Designing a minibinder against archaeal SepF

A glutamate near the end of a helix, with a leucine beside it and a lysine one turn away, marks a largely acidic site on the cell division protein SepF from unclassified Candidatus Altiarchaeales. The structures and outcomes described here all come from computation, so they are plausible predictions that no measurement has confirmed.

The target sequence, which may be one domain of the protein: MGVLDIFSGGKPGREEEIDINEFLEGISHVDEDTAKAWVEVMKLERAEDVDSITSKLEANNIVVIDISPMLKNKEGIKKSVMELKKVCLEIDGDIGRVSSHQIIAVPEGMRVRKS

The starting binder, 94 residues long: SDALLKRPLDKDAGNKLVDKLEKDLKKAGIDPKNVPAIIAAAKEVVKTAKTNLDFYKGLFRNTRYIMKGVPYEKSQAASDLVDKNFEEFLAAQN

Here is the predicted structure of the unmutated complex.
Amino acid sequence: MGVLDIFSGGKPGREEEIDINEFLEGISHVDEDTAKAWVEVMKLERAEDVDSITSKLEANNIVVIDISPMLKNKEGIKKSVMELKKVCLEIDGDIGRVSSHQIIAVPEGMRVRKS
Amino acid sequence: SDALLKRPLDKDAGNKLVDKLEKDLKKAGIDPKNVPAIIAAAKEVVKTAKTNLDFYKGLFRNTRYIMKGVPYEKSQAASDLVDKNFEEFLAAQN
């Protein structure tokens, strides 16, 4: 029969927590001159920012939008998100929630899917 | 409802929307230079849109484009009037 090996656990070790930001910073820059499109990371700080976001979508870019700057202005967020939803409808793109304070808008031909 | 949006555009109802939209835009103080452009574009959408959804998309896109660079409060007011008139237009078809 086989021998059952009792294994002391591995070394008592330091807990190692992955710092995603540090990991991402260690990756070399991609050659930006070859980009066919961008994933823009933007903040919604005021209502006028909807125009800037719309311009990126019309240029066929994806936009990840941090709405946390406007959290205390619920009516302003509602208005701005509804306007972005109408833009995405018009260009045949899409819009969806990424997290509690982040939304994503995508240009023509793309859809936001959550599994 | 989604069914109403997919319905073919009734051109007479569409033209009535455009007439009311013109009155609402003037009453809201939209710059007189922009109102004729918005209405001319809206009349073309009535001619070419296949469905109520296509009609809305055209109204929204053209109004937003024509109002580009205008102070935000005015461009938003114009967009709101497009939405209001389109909601009334759909409601009249129930």

That glutamate is the target's Glu90. The binder meets it with Phe60, Arg61 and Arg64 of helix 4, while binder helix 5 runs from the target's Ala47 and Glu48 to its Glu83 and Lys86. Each variant is built on the running best, initially this starting design, and compared with it.

The first variant combines Y72P, S79L and N94Q, and comes out far behind in the prediction. In binder helix 5, Tyr72 rested against the target's Ala47 and Glu48, and Ser79 hydrogen-bonded to its Glu83 and Lys86; the terminal Asn94 had no steady contact. The variant has no reliable binding position. Losing both an aromatic ring and a hydroxyl may be responsible, but their effects cannot be separated.

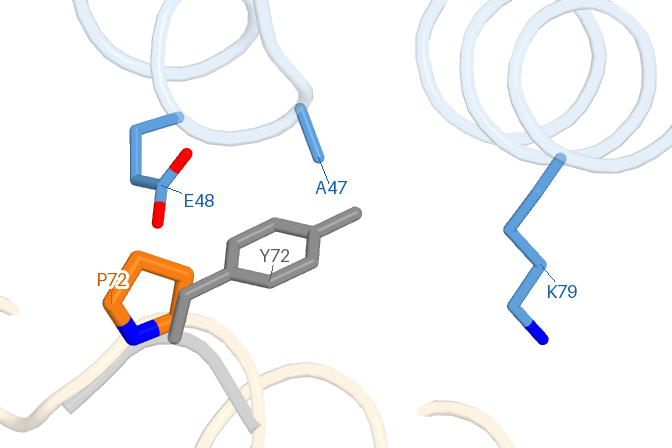
Y72P near the target's Ala47, Glu48 and Lys79, with the old side chain gray, the new one orange and target residues blue. These views use one predicted model apiece and draw its polar contacts as dashes; the text follows the consensus of the predictions, so the two can differ.

R61Y alone, in helix 4, also comes out far behind. The binder's Arg61 lay against the target's Glu90 and formed a salt bridge with it, whereas the tyrosine variant cannot be placed with confidence. Tyrosine is uncharged, and the starting interface apparently depends on this charge pair.

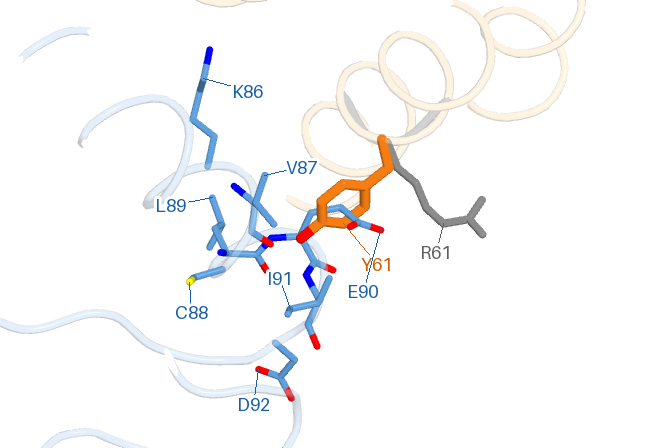
R61Y beside the target's stretch from Lys86 to Asp92, including Glu90.

With L53Y, R61L and Q76K, the prediction again puts the variant far behind. The binder's Leu53, in helix 4, touched the target's Leu89, and its Gln76, in helix 5, touched the target's Lys79 and hydrogen-bonded to Glu83. No dependable complex forms. Leucine at binder position 61 removes the same salt bridge as before, which could be enough, though the other replacements may contribute.

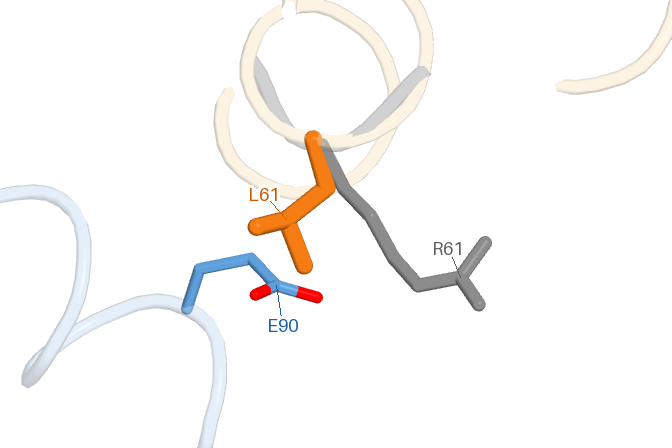
R61L and the target's Glu90.

F60D with R64Y, both in helix 4, falls far behind as well. The binder's Phe60 covered the target's Glu83, Lys86, Val87 and Glu90, while its Arg64 formed salt bridges to Glu58 and Glu90. The variant finds no convincing place on the target. Adding a negative charge and removing a positive one probably suits this cluster of glutamates poorly.

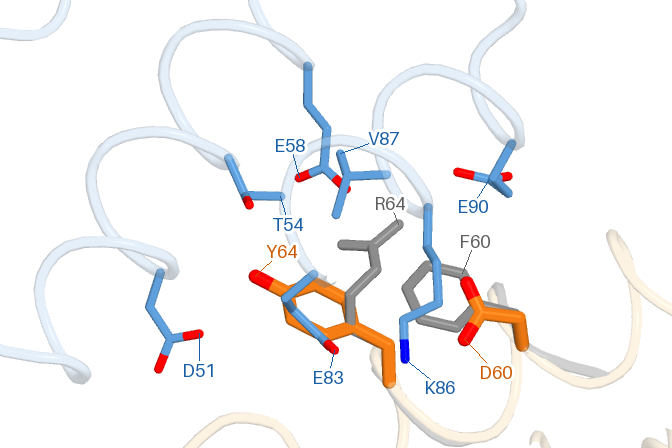
F60D and R64Y among the target's Glu58, Glu83, Lys86, Val87 and Glu90.

Pairing R61Y with R64K leaves the design far behind in the prediction. Both binder arginines formed salt bridges to the target's Glu90, and without them the binding position is uncertain. Lysine keeps the charge at position 64 but does not rescue R61Y. Since that replacement already has this effect alone, little is learned about the lysine.

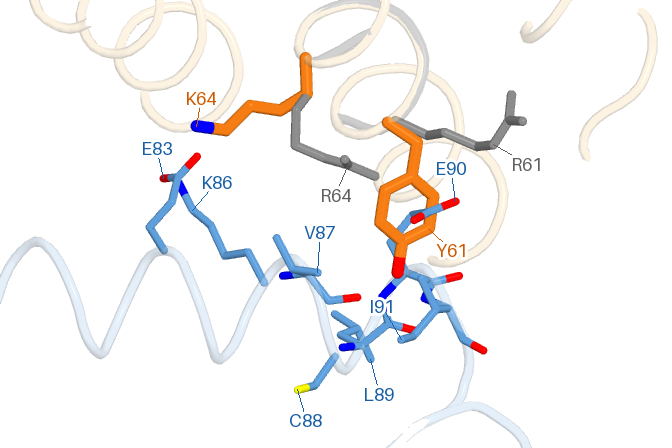
R64K and R61Y near the target's Glu83, Val87 and Glu90.

The variant carrying F60R, E73A and Q76K comes out ahead. The binder's Arg60 still lies against the target's Lys86 and Glu90, and adds salt bridges to Glu83 and Glu90 that phenylalanine could not make, despite the like charge of Lys86 nearby. In helix 5, Ala73 makes no steady contact but removes a negative charge close to the target's Glu48. Lys76 only grazes the target's Glu83, giving up the glutamine's contacts.

Neighbouring contacts shift too. The binder's Arg64, Lys68 and Tyr72 gain contacts with the target's Thr54, Glu58 and Val50, respectively. Its Leu53 draws away from the target's Leu89, its Ser79 loses the hydrogen bond to Lys86, and its Arg61 trades the Glu90 salt bridge for a hydrogen bond to that residue's backbone. All three replacements make the binder more positive, a likely advantage here, although none can be credited separately. All three enter the running best.

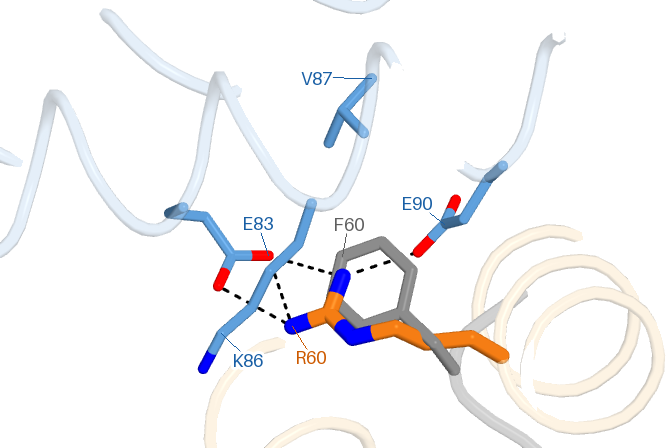
F60R with the target's Glu83, Lys86, Val87 and Glu90.

D83P, in helix 5, comes out far behind in the prediction. The binder's Asp83 formed a salt bridge with the target's Lys86, although it also sat near the like-charged Glu83. With proline there, no reliable complex is found. Proline removes the charge and cannot donate the backbone hydrogen bond a helix needs, so either effect could be the cause.

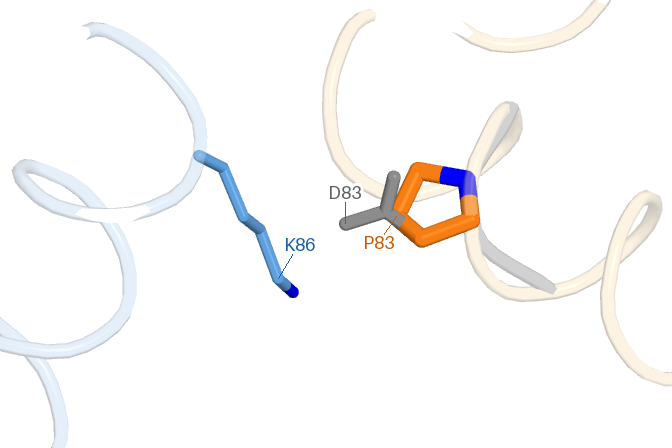
D83P and the target's Lys86.

For R60N, the prediction is again far behind the running best. The binder's Arg60 bridged the target's Glu83 and Glu90, while the asparagine variant has no settled position. This single replacement shows that the residue matters: a short, neutral amide probably supplies neither arginine's charge pairs nor the broad contact surface that arginine and phenylalanine both offer.

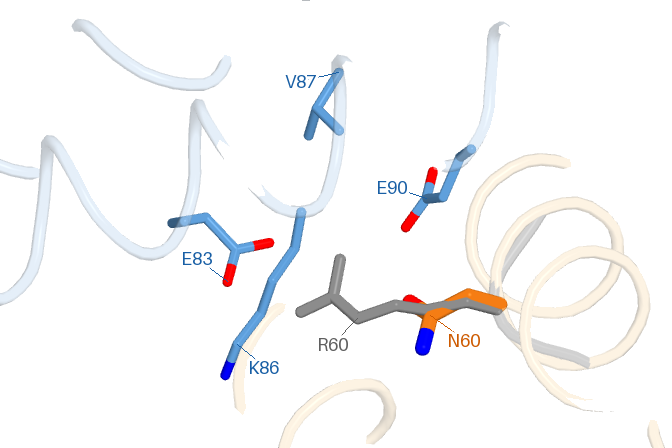
R60N facing the target's Glu83, Lys86, Val87 and Glu90.

R61K, Y72P and K76M together come out behind. The binder's Lys61 hardly reaches the target's Glu90, losing arginine's hydrogen bond to its backbone. Pro72 touches only the target's Glu48, where tyrosine covered Ala47, Glu48, Val50 and Asp51. Met76 rests against the target's Glu83 but offers it no opposite charge, and the binder's Asp80 no longer sits close to that glutamate. The shrunken contact at position 72 is a plausible cost, though it is not tested alone.

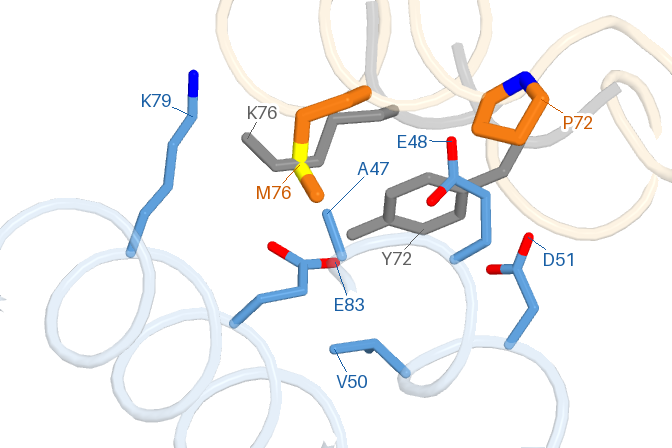
Y72P and K76M near the target's Ala47, Glu48, Val50, Asp51 and Glu83.

The single replacement S75K, in helix 5, puts the design ahead in the prediction. The binder's Ser75 had no steady partner, but the longer, positive lysine forms a salt bridge with the target's Asp51. The new pair seems to outweigh two losses, the contact of binder Arg64 with target Thr54 and the salt bridge of binder Lys68 with target Glu58. Lys75 is carried forward.

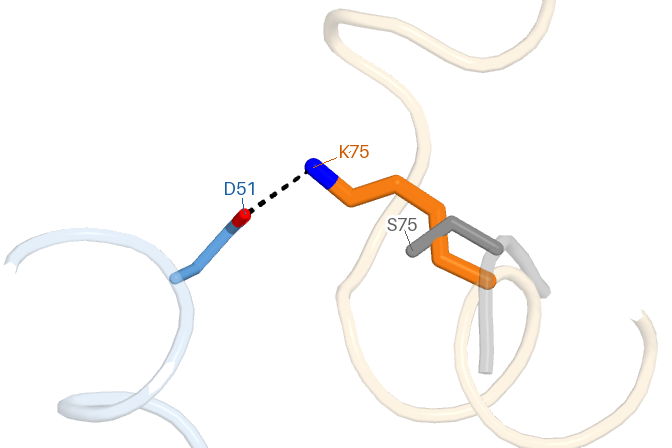
S75K and the target's Asp51.

R64H with Y72H comes out far behind. The binder's Arg64 paired with the target's Glu58 and Glu90 and lay against Val87, while its Tyr72 covered the patch from Ala47 to Asp51. The variant cannot be confidently positioned. Histidine is smaller than either residue and mostly uncharged at neutral pH, so both contact regions may suffer at once.

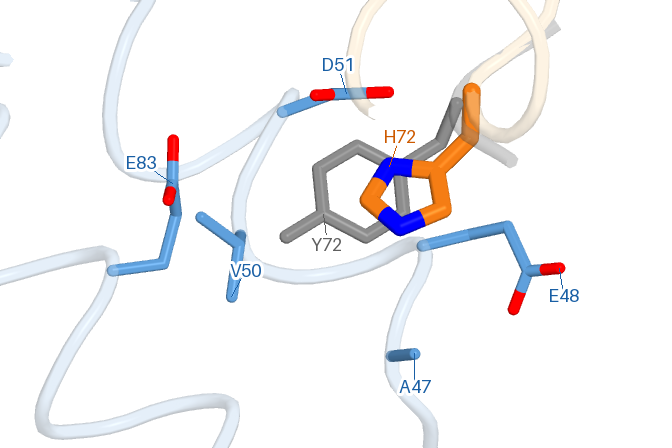
Y72H near the target's Ala47, Glu48, Val50 and Asp51.

The combination of Y56F, R64E and D83E also lands far behind, without a dependable binding position. In helix 4, the binder's Tyr56 touched the target's Leu89, and phenylalanine keeps its ring. Glutamate at binder position 83 likewise keeps the charge that paired with the target's Lys86. R64E is the likeliest cause, because it puts a negative charge where arginine bridged the target's Glu58 and Glu90.

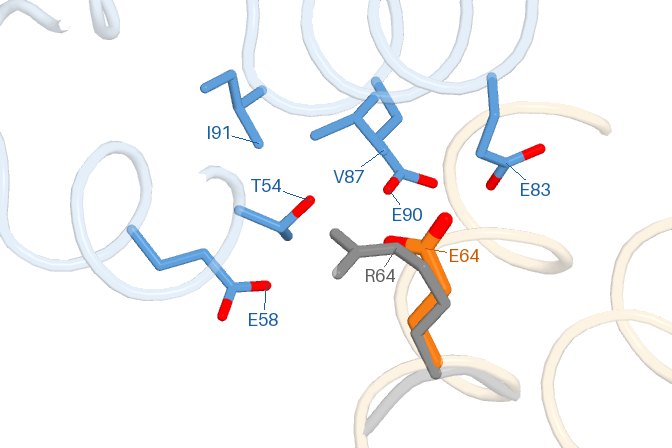
R64E among the target's Glu58, Glu83, Val87 and Glu90.

Replacing three helix 4 residues, L53N, K57L and R60Y, sets the design far behind in the prediction. The binder's Leu53 only brushed the target's Leu89, but its Lys57 lay against that leucine and paired with Asp92, and its Arg60 paired with Glu83 and Glu90. No convincing complex remains. The loss of two positive charges beside these acidic residues is a reasonable explanation.

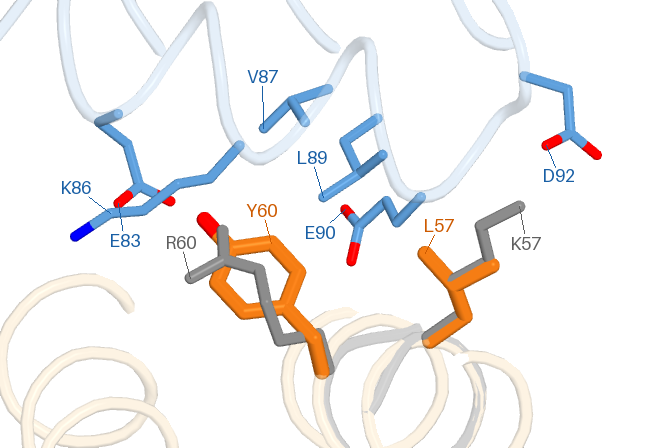
R60Y and K57L near the target's Glu83, Leu89, Glu90 and Asp92.

A variant with G29K, A42L and S79L comes out ahead. Binder positions 29, in a loop, and 42, in helix 3, have no steady target contact before or after. Leu79 only skims the target's Glu83, as Ser79 does by this stage, its original hydrogen bonds already gone. The contacts do not explain the gain. All three replacements join the running best.

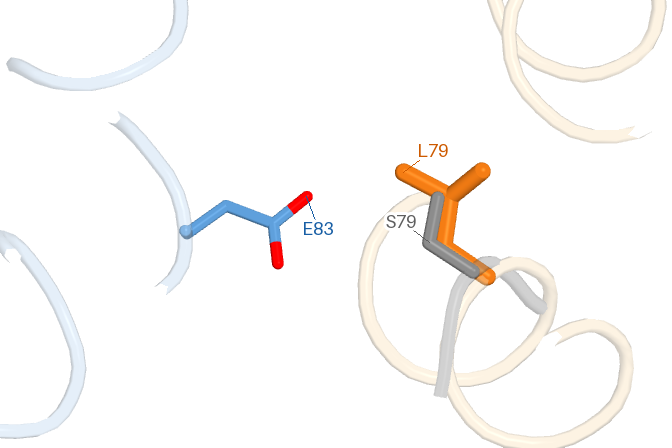
S79L and the target's Glu83.

K57E, L79P and D83E leave the variant far behind in the prediction. The binder's Lys57 lay against the target's Leu89 and Glu90, its Leu79 skimmed Glu83, and its Asp83 paired with Lys86. The binding position is now uncertain. A glutamate at 57 may be repelled by the target's Glu90 and Asp92, and proline may distort helix 5; the milder D83E cannot be judged separately.

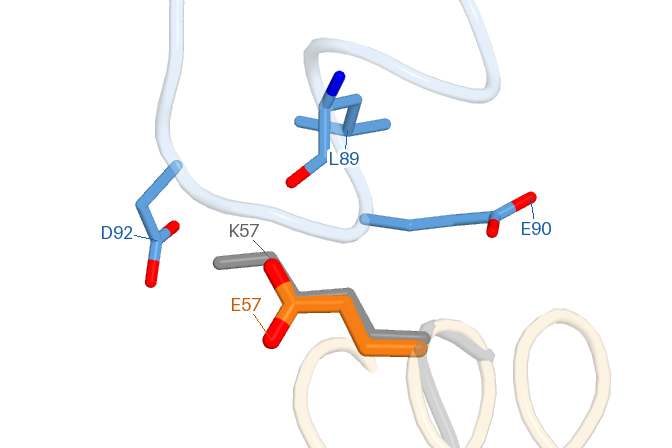
K57E near the target's Leu89, Glu90 and Asp92.

R61Y with Y65Q, both in helix 4, comes out ahead in the prediction. The binder's Tyr61 gives up arginine's hydrogen bond to the backbone of target Glu90 and only lightly touches Glu58 and Glu90. Gln65 hydrogen-bonds to the target's Glu58, where tyrosine had no steady contact, and the binder's Arg64 regains contact with the target's Val87. Both replacements are kept.

R61Y was very costly in the starting design, so its context evidently matters. The binder's Arg60 now supplies a salt bridge to the target's Glu90, which may make Arg61 dispensable, and Gln65 may also compensate. Tyrosine itself is not shown to help.

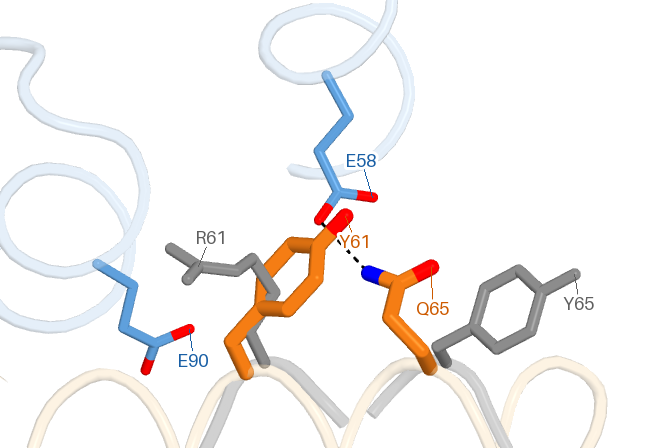
R61Y and Y65Q with the target's Glu58 and Glu90.

This variant is the overall best, far ahead of the starting design in the prediction and with a confidently modelled interface. It carries G29K, A42L, F60R, R61Y, Y65Q, E73A, S75K, Q76K and S79L.

The final binder sequence: SDALLKRPLDKDAGNKLVDKLEKDLKKAKIDPKNVPAIIAALKEVVKTAKTNLDFYKGLRYNTRQIMKGVPYAKKKAALDLVDKNFEEFLAAQN

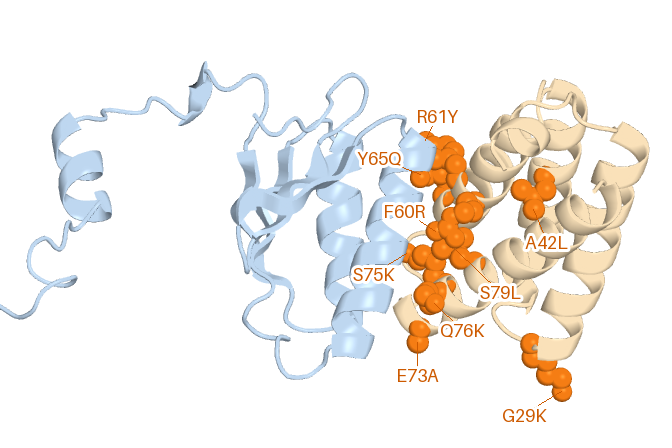
The final complex, with the target pale blue, the binder pale orange and side chains that differ from the start as orange spheres.

For this target, the predictions favor long, positive side chains facing its acidic residues. Binder Arg60 bridges the target's Glu83 and Glu90, and binder Arg64 bridges Glu58 and Glu90. Lysines at binder positions 57, 75 and 76 pair with the target's Asp92, Asp51 and Glu83 in the final model, with Lys75 the one gain shown in isolation. Around them, the favored design has Leu53 and Tyr56 against the target's Leu89, a broad Tyr72 ring over the patch from Ala47 to Asp51, a Gln65 amide toward Glu58, and an acidic Asp83 opposite Lys86.

The predictions disfavor a short, neutral residue at binder position 60, and removing Arg61 while the target's Glu90 has no partner at 60. Acidic residues at 57, 60 or 64, other substitutes for Arg64, smaller residues at 72 and prolines in helix 5 also appear best avoided, although most of these were tested only in combination.